# Side-chain substitutions in a minibinder against chorismate pyruvate-lyase

The target is chorismate pyruvate-lyase from Shigella boydii serotype 4.

Target sequence: MSHPALTQLRALRYFKEIPALDPQLLDWLLLEDSMTKRFEQQGKTVSVTMIREGFVEQNEIPEELPLLPKESRYWLREILLCADGEPWLAGRTVVPVSTLSGPELALQKLGKTPLGRYLFTSSTLTRDFIEIGRDAGLWGRRSRLRLSGKPLLLTELFLPASPLY

Starting 90-residue minibinder: MARRLLTNEELLEAAREILRELRRSRDRNTRDGRRRIQVAEVVIRWLERAIDSGDDDETYRRSFIRVNLYALGRNRGRGLRRRLRESLQQ

Backbone model:
């Protein structure tokens, strides 16, 4: 089951260096606060469309595997983040099973709750990096985040209806 | 309208201070450190152009603040980080 936006998200190619982009574009691509909050600041009601969620093995996450601890299983979550019902962002989250412990077990139970609402209520959130990517004229990014030092990878593709374009 | 929003000149001063801090950091030659330096350098160039052209767009100034905050990161410049955050809240 492949949604076109997630297929394109997985085709993103990442710059080795930060490209010299317009600061307004960098403001979106380098946002370290909640993307949900940023969409709401545009006067929008934010909602989640679930694409898929579940445990996967290494062969289903070749793009993320080099950036995460090597384990036998990972929790995968793929969604569209919508502004007034219009998809603005495709999101793909990969969580090693070792990260799903203690308070972070809640990550499996988010349902239609935007990931950003969970993440930015946690006082233990840190971010190792943001890498900027591009495919076919669309911008994306990926980050390794940590909750209580435990890693996860978040990949985001900004869709054509979003303010970046 | 936020009357306490930093001016382009104040943001340029902040960006230059950020770049100096990044270049002194033990992390300066790491992948993350180099990326933050690159961001600070981009911000400086755009601020210099905005000042030279007299461009005082409030939306751009807010973006300069947020991108400066990214470049600075969480581990340095507590006073400067607070100043930038407070300006953004206007």
């Amino acid at each position: 089951m492949s949604h076109p936006a997630l297929t394109q998200l997985r085709a993103l190619r990442y710059f080795k260096e930060i490209p010299a982009l317009d600061p307004q574009l960098l403001d979106w691509l380098l946002l370290e606060d909640s993307m949900t909050k940023r969409f709401e600041q545009q006067g929008k009601t934010v909602s989640v469309t679930m694409i898929r969620e579940g445990f996967v093995e290494q062969n289903e996450i070749p793009e993320e595997l080099p950036l995460l601890p090597k384990e036998s299983r990972y929790w995968l979550r793929e969604i569209l983040l919508c502004a007034d019902g219009e998809p603005w962002l495709a999101g793909r989250t990969v969580v090693p099973v070792s990260t799903l412990s203690g308070p972070e077990l809640a990550l499996q139970k988010l349902g239609k709750t935007p990931l950003g609402r969970y993440l930015f209520t946690s006082s233990t959130l840190t971010r190792d990096f943001i890498e900027i990517g591009r495919d076919a004229g669309l911008w994306g990014r990926r980050s390794r985040l940590r909750l209580s030092g435990k890693p996860l990878l978040l990949t985001e593709l900004f869709l054509p209806a979003s303010p970046l374009y | 309208m936020a009357r306490r929003l930093l001016t382009n000149e104040e943001l340029l001063e902040a960006a230059r201070e950020i770049l100096r801090e990044l270049r002194r950091s033990r992390d300066r030659n790491t992948r993350d450190g180099r990326r933050r330096i690159q961001v600070a350098e981009v911000v400086i160039r755009w601020l210099e152009r905005a000042i030279d052209s007299g461009d005082d767009d409030e939306t751009y100034r807010r973006s300069f603040i947020r991108v400066n905050l990214y470049a600075l990161g969480r581990n340095r410049g507590r006073g400067l980080r607070r100043r930038l955050r407070e300006s953004l809240q206007q």

All structures here are computer models, and all effects on binding are predicted from them rather than measured.

## The binder helices facing target Ala20 to Asp27

Round 1 changes binder Val42 to Gln, and the predicted consequence is much weaker binding than in the starting design. Valine, on helix 2, rests against target Ala20. Glutamine gives up that small nonpolar contact for a hydrogen bond to the backbone of target Pro19, and the binder shifts. In this setting, the new bond may not repay the lost packing. The starting design remains the current lead.

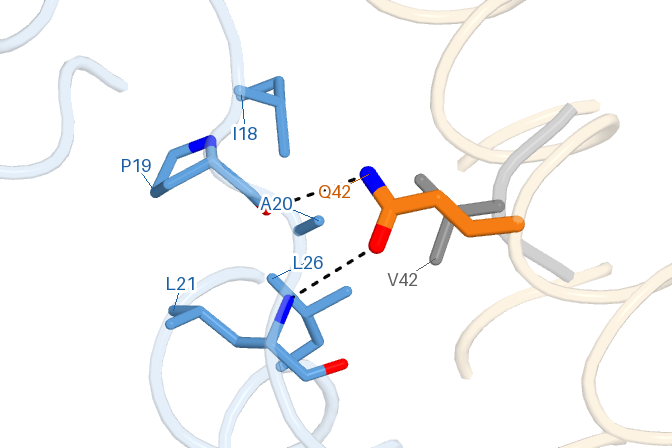
Binder Val42 to Gln near target Ile18, Pro19, Ala20, Leu21 and Leu26, with the old side chain gray, the new one orange and target residues blue. Dashes in these pictures mark polar contacts in a single prediction; the text follows the consensus of the predictions, so the two can differ.

In round 2, binder Thr59 to Glu is likely to be very detrimental to binding relative to the current lead. Threonine, on helix 3, only grazes target Gln24. Glutamate finds no lasting partner, and the binder again shifts. Repulsion from target Asp22 and Asp27 is conceivable, but the contacts do not explain so large a loss.

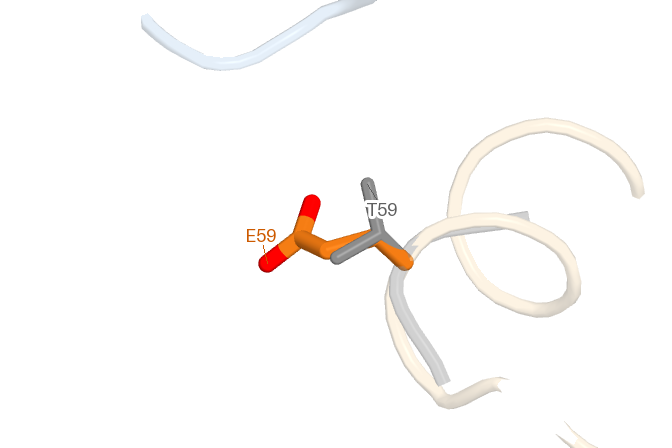
Binder Thr59 to Glu, with the old binder laid onto the new pose and no target residue close enough to draw.

Round 3 combines binder Arg36 to Met, Phe64 to Leu and Arg66 to Ala; with all three present, the hold on the target is expected to loosen greatly. In the lead, Arg36 brushes target Glu32, Phe64 lies against target Pro23, and Arg66 forms a salt bridge with target Asp27. The variant cannot be placed reliably on the target. Losing both an aromatic ring and a charge pair could account for this, though the round does not separate their effects.

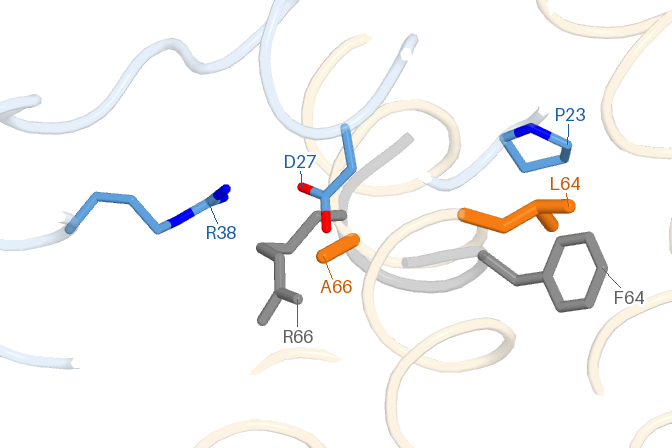
Binder Arg66 to Ala and Phe64 to Leu, laid onto the earlier pose beside target Pro23, Asp27 and Arg38.

The binder bearing Arg45 to Leu, in round 4, is predicted to stick far less well than the current lead. This helix 2 arginine makes only glancing contact with target Ala20, yet the leucine variant has no dependable bound arrangement. The contacts offer little explanation, although a positive charge may suit this acidic stretch of the target.

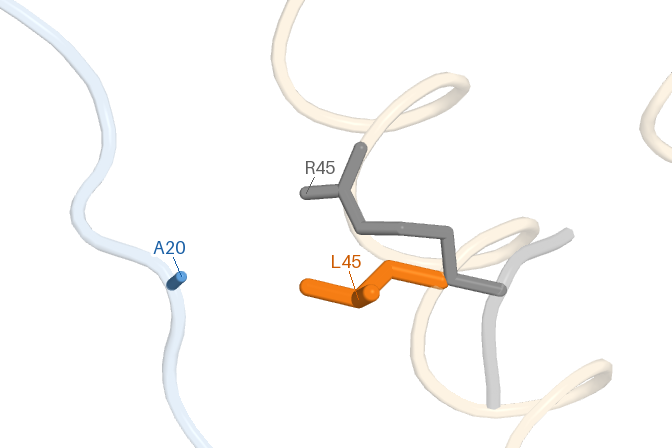
Binder Arg45 to Leu beside target Ala20.

## The target loop at Ile18 and the helix at Asp27

Round 5 brings binder Asp32 to Glu, Gln38 to Leu and Phe64 to Asn, giving a binder that is likely looser than the current lead. Originally, Asp32 skims target Asp128 and Phe129, while Gln38 leans on target Glu17 and hydrogen-bonds to the backbone of target Ile18. The variant docks differently: Leu38 meets target Gly137, Leu138, Pro160 and Tyr165, and neither of the other new side chains keeps a steady contact. Removing the backbone bond along with the ring that covers target Pro23 may make the original site less attractive.

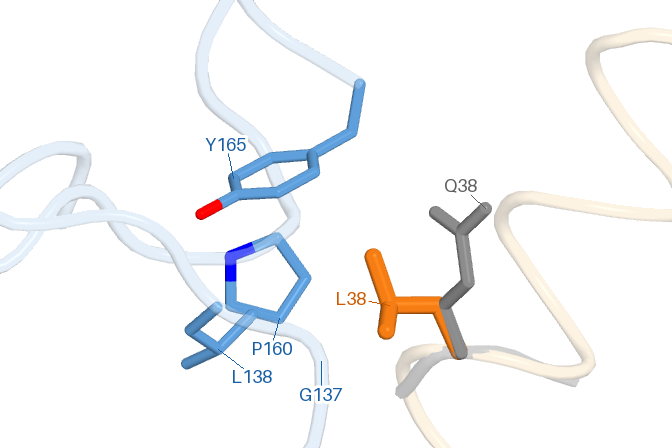
Binder Gln38 to Leu near target Gly137, Leu138, Pro160 and Tyr165, with the old binder laid onto the new pose.

With only Gln38 to Met in place, in round 6, the binder is predicted to underperform the current lead by a wide margin. No convincing complex emerges. Methionine is about as long as glutamine but, like leucine, lacks the amide that bonds to the backbone of target Ile18. This suggests that the loop needs a hydrogen-bonding partner here, and that similar bulk is not enough.

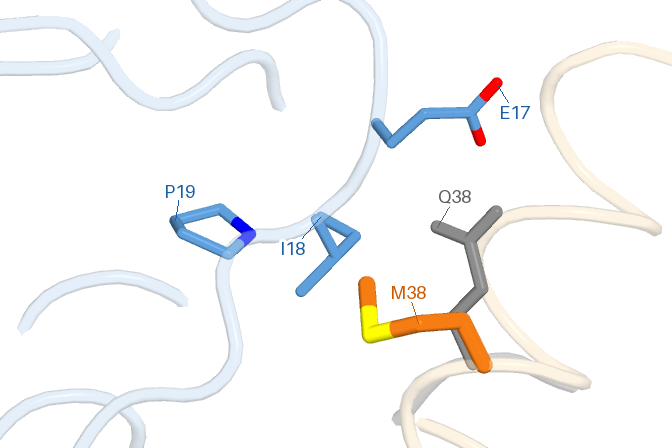
Binder Gln38 to Met, laid onto the earlier pose beside target Glu17, Ile18 and Pro19.

Round 7 changes binder Arg66 to Ala alone, and the computed consequence is greatly weakened binding. Arginine, on helix 3, lies against target Asp27 and pairs with its charge, although it also sits near the positive target Arg38. Alanine removes both attraction and repulsion, and the binder has no well-defined placement. The salt bridge appears to be worth more than the repulsion costs, and this substitution could by itself account for round 3.

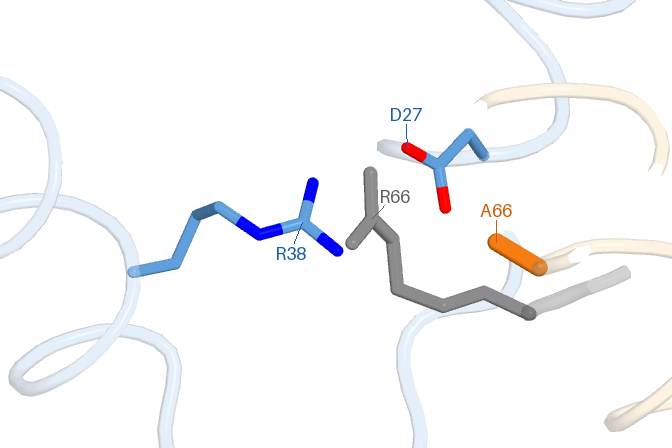
Binder Arg66 to Ala beside target Asp27 and Arg38.

## The target's acidic side chains and their neighbors

Round 8 joins binder Arg31 to His, Asp32 to Asn and Ser63 to Arg, a set likely to be strongly detrimental to binding. His31 touches and hydrogen-bonds to target Glu131, where arginine makes a salt bridge. Asn32 bonds to the backbone of target Asp128. Arg63 keeps serine's contacts with target Gln24 and Asp27 and turns the hydrogen bond to Asp27 into a salt bridge.

Elsewhere, binder Arg35 and Trp46 gain bonds to the target backbone, while binder Tyr60 and Val67 lose contact with target Gln24 and Asp27, respectively. The lost charge pair or disturbed helix 3 packing may outweigh the gains, but the contacts do not settle the matter.

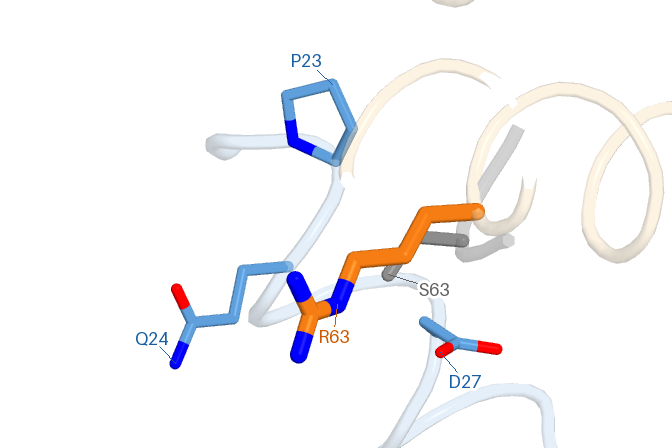
Binder Ser63 to Arg beside target Pro23, Gln24 and Asp27.

Round 9 introduces binder Trp46 to Ala, Tyr60 to Arg and Arg85 to Tyr; provided all are present, the modelled hold loosens sharply. In the lead, Trp46 covers target Asp22 and Pro23, and Tyr60 hydrogen-bonds to target Asp22 while resting against it and Gln24. Arg85, on helix 4, has no regular target partner. The variant's position is uncertain. Removing the broad tryptophan ring is a plausible cause, though it is not tested alone.

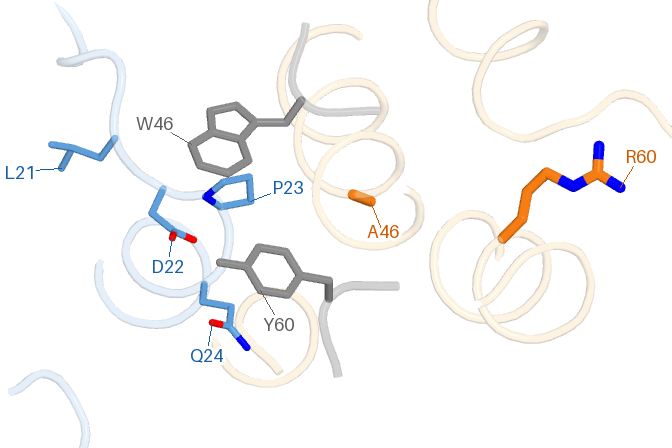
Binder Tyr60 to Arg and Trp46 to Ala, laid onto the earlier pose beside target Leu21, Asp22, Pro23 and Gln24.

In round 10, the binder bearing Asp32 to Lys, Trp46 to Tyr and Tyr60 to Phe is expected to stick much worse than the current lead. The substitutions reverse a charge near target Asp128, shrink the ring over target Pro23 and remove the hydroxyl that bonds to target Asp22. No reliable complex is found, and any of the three could contribute.

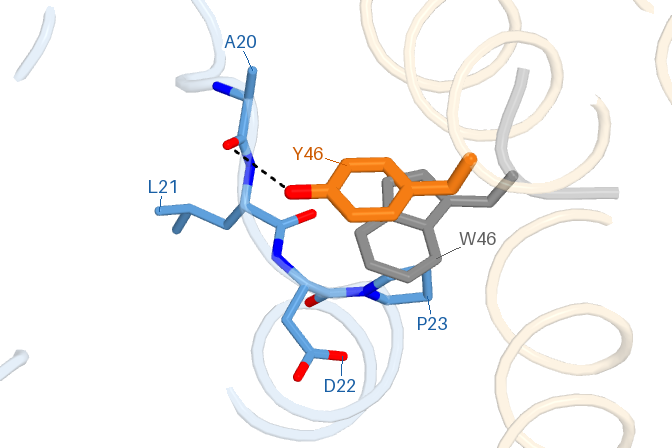
Binder Trp46 to Tyr beside target Ala20, Leu21, Asp22 and Pro23.

With Arg66 to Gln in place, in round 11, the binder falls far short of the current lead in predicted binding. Glutamine still lies against target Asp27, but being neutral it forms no salt bridge. Since both alanine and glutamine fare badly, the positive charge is probably what matters at this position, even with target Arg38 nearby.

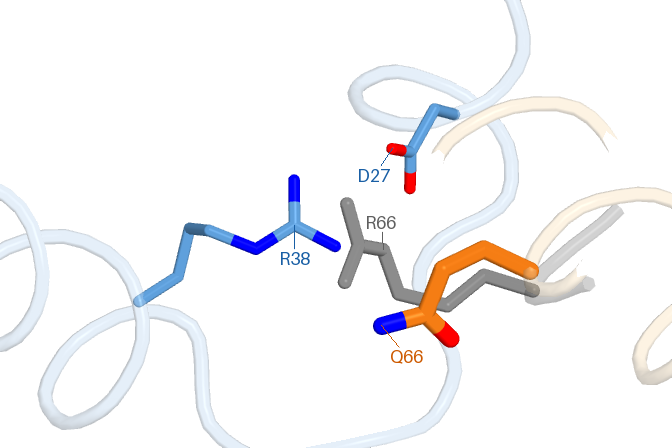
Binder Arg66 to Gln beside target Asp27 and Arg38.

Round 12 puts binder Arg35 to Lys, Arg45 to Trp and Tyr60 to Phe in place, and the variant is predicted to trail the current lead badly. Arg35 normally lies along target Ile18 and Glu131 and forms a salt bridge with the latter. Lysine keeps the charge, but with less reach and fewer hydrogen-bond donors. The other substitutions remove a charge near target Ala20 and the hydroxyl facing target Asp22. The bound arrangement is unresolved, and the loss cannot be assigned to one change. The starting design is still the lead.

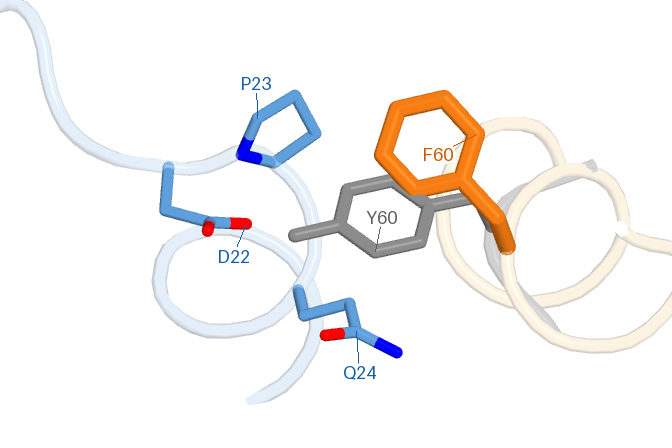
Binder Tyr60 to Phe, laid onto the earlier pose beside target Asp22, Pro23 and Gln24.

Round 13 changes binder Tyr60 to Arg alone, and the predicted consequence is stronger binding. The hydrogen bond from this helix 3 position to target Asp22 becomes a salt bridge, and arginine also hydrogen-bonds to target Gln24 while still resting against it. A long, positive side chain seems well matched to this neighboring acid and amide. The loss in round 9 therefore probably involves the accompanying substitutions. Arg60 is carried forward in the new lead.

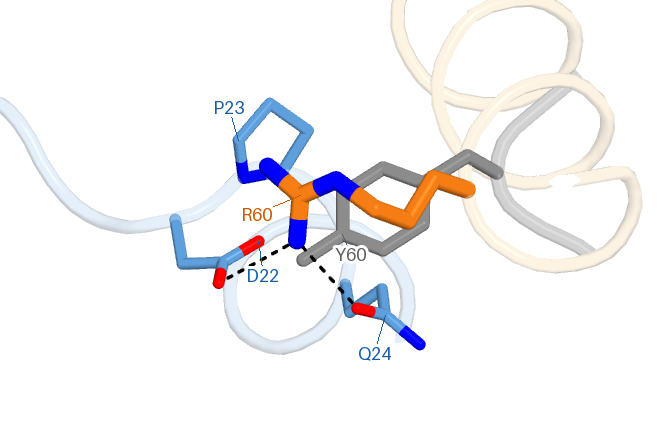
Binder Tyr60 to Arg beside target Asp22, Pro23 and Gln24.

## The target backbone from Phe15 to Leu21

Round 14 adds binder Glu9 to Ser, Val42 to Gln and Ala71 to Met, a set likely to benefit binding relative to the current lead. Binder positions 9 and 71 have no persistent target contact before or after. Gln42 keeps valine's contact with target Ala20, adds one with Ile18, and hydrogen-bonds to the target backbone at Pro19 and Leu21. An amide can both donate and accept hydrogen bonds, which suits an exposed loop.

Neighboring contacts also change. Binder Asp32 settles against target Asp128 and Phe129, and binder Arg35 trades its salt bridge with target Glu131 for a bond to the backbone of target Phe15. Binder Gln38 and Val39 lose their packing against target Glu17 and Ile18, respectively.

The same glutamine fares badly in round 1, so its fit appears to depend on context. Arg60, Ser9 or Met71 may help seat it, and none of this round's substitutions can take sole credit. All three join Arg60 in the current lead.

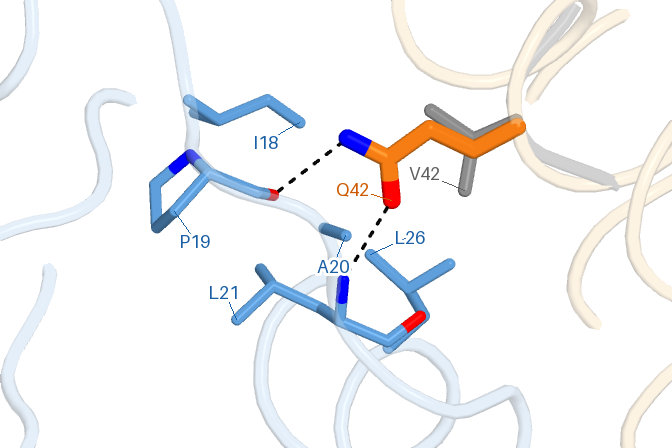
Binder Val42 to Gln beside target Ile18, Pro19, Ala20, Leu21 and Leu26.

In round 15, provided binder Arg35 is changed to Val, the hold on the target is expected to loosen. Valine still touches target Ile18 but cannot bond to the backbone of target Phe15. Binder Arg31 loses packing against target Glu131, and binder Asp32 against target Asp128 and Phe129, although Gln42 gains a bond to the backbone of target Ile18. Arginine's long polar reach may help secure this end of helix 2, and the lead retains it.

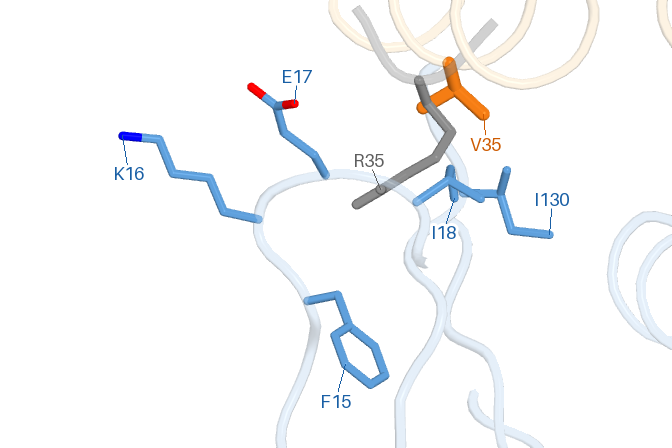
Binder Arg35 to Val near target Phe15, Lys16, Glu17, Ile18 and Ile130.

## Binder helix 3 along target Pro23 to Glu32

The binder bearing Tyr70 to Met, in round 16, is predicted to stick far less well than the current lead. Tyrosine spans target Leu30, Glu32 and Ile130, whereas methionine lies against target Asp27, Leu30 and Leu31. On helix 2, binder Arg35, Gln38 and Val39 gain some packing, but Asp32 loses its contacts and Arg35 its backbone bond. The ring probably bridges the target's helix and neighboring strand in a way that a flexible side chain does not. Tyr70 stays.

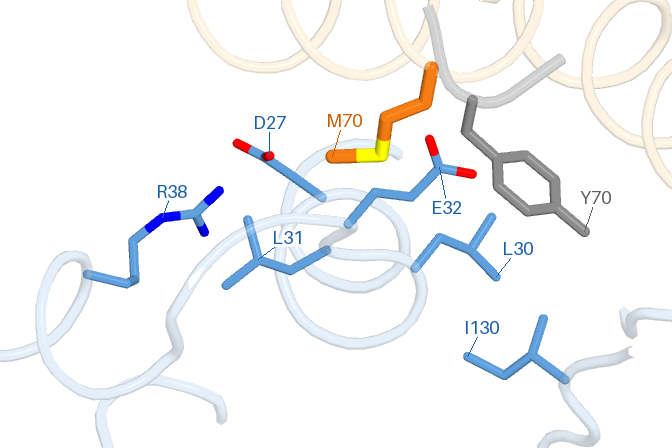
Binder Tyr70 to Met near target Asp27, Leu30, Leu31, Glu32, Arg38 and Ile130.

Round 17 changes binder Ser63 to Leu, giving a binder that is likely much looser than the current lead. Serine nestles against target Pro23, Gln24 and Asp27 and hydrogen-bonds to Asp27. Leucine is bulkier and has no hydroxyl, and the variant finds no trustworthy placement. Together with the arginine in round 8, which comes with other substitutions, this suggests a snug site suited to a small polar residue. Ser63 stays.

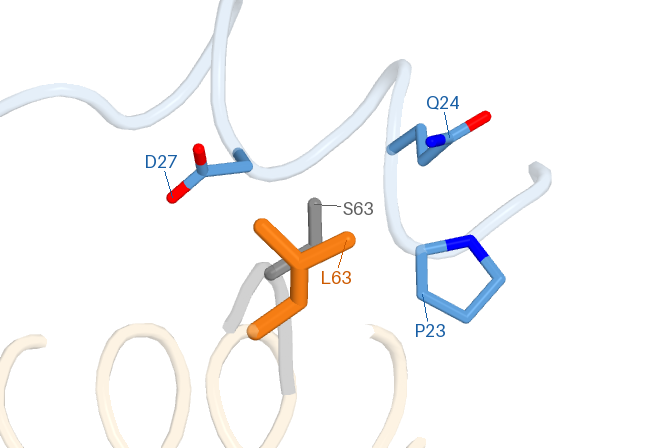
Binder Ser63 to Leu beside target Pro23, Gln24 and Asp27.

## The interface as a whole

The best design overall is the lead from round 14, carrying Glu9 to Ser, Val42 to Gln, Tyr60 to Arg and Ala71 to Met. It is predicted to bind far better than the starting design, and its interface is modelled with confidence.

Final sequence: MARRLLTNSELLEAAREILRELRRSRDRNTRDGRRRIQVAEQVIRWLERAIDSGDDDETRRRSFIRVNLYMLGRNRGRGLRRRLRESLQQ

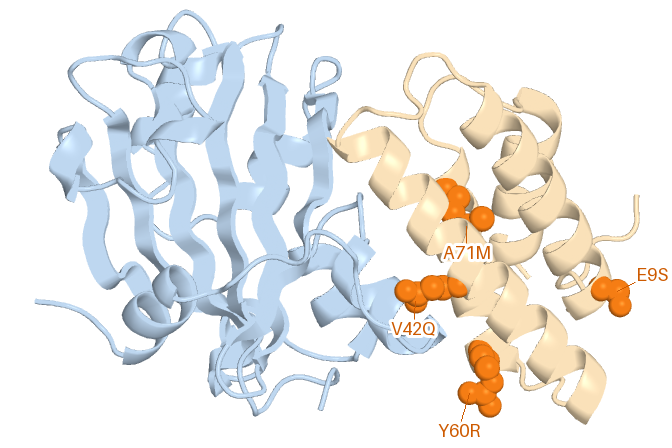
The whole final complex, with the target pale blue, the binder pale orange and side chains that differ from the start shown as orange spheres.

On binder helix 2, the predictions favor long polar side chains that bond to the target's loop backbone: Arg35 to Phe15, Gln38 to Lys16 and Ile18, and, in the final sequence context, Gln42 to Pro19 and Leu21. They also favor keeping the nonpolar contacts beside these bonds. Binder Trp46 and Phe64 cover target Pro23, Val39 and Val67 meet target Leu30 and Leu26, respectively, and Tyr70 reaches from target Leu30 to Ile130. Of these five, only Tyr70 is tested alone.

Opposite the target's acids, the predictions generally favor arginine. Binder Arg66 pairs with target Asp27, Arg31 with target Glu131, and Arg36 with target Glu32. Arg60 improves predicted binding when introduced, although its contacts with target Asp22 and Gln24 are not among the steady ones in the final model. Binder position 63 appears to need something small and polar, such as serine, despite also facing Asp27.

The predictions disfavor neutral replacements for binder Arg66, nonpolar replacements for Arg35, Gln38 or Arg45, glutamate at position 59, bulk at position 63 and loss of the ring at position 70. They favor a new polar contact only where the rest of the interface can accommodate it.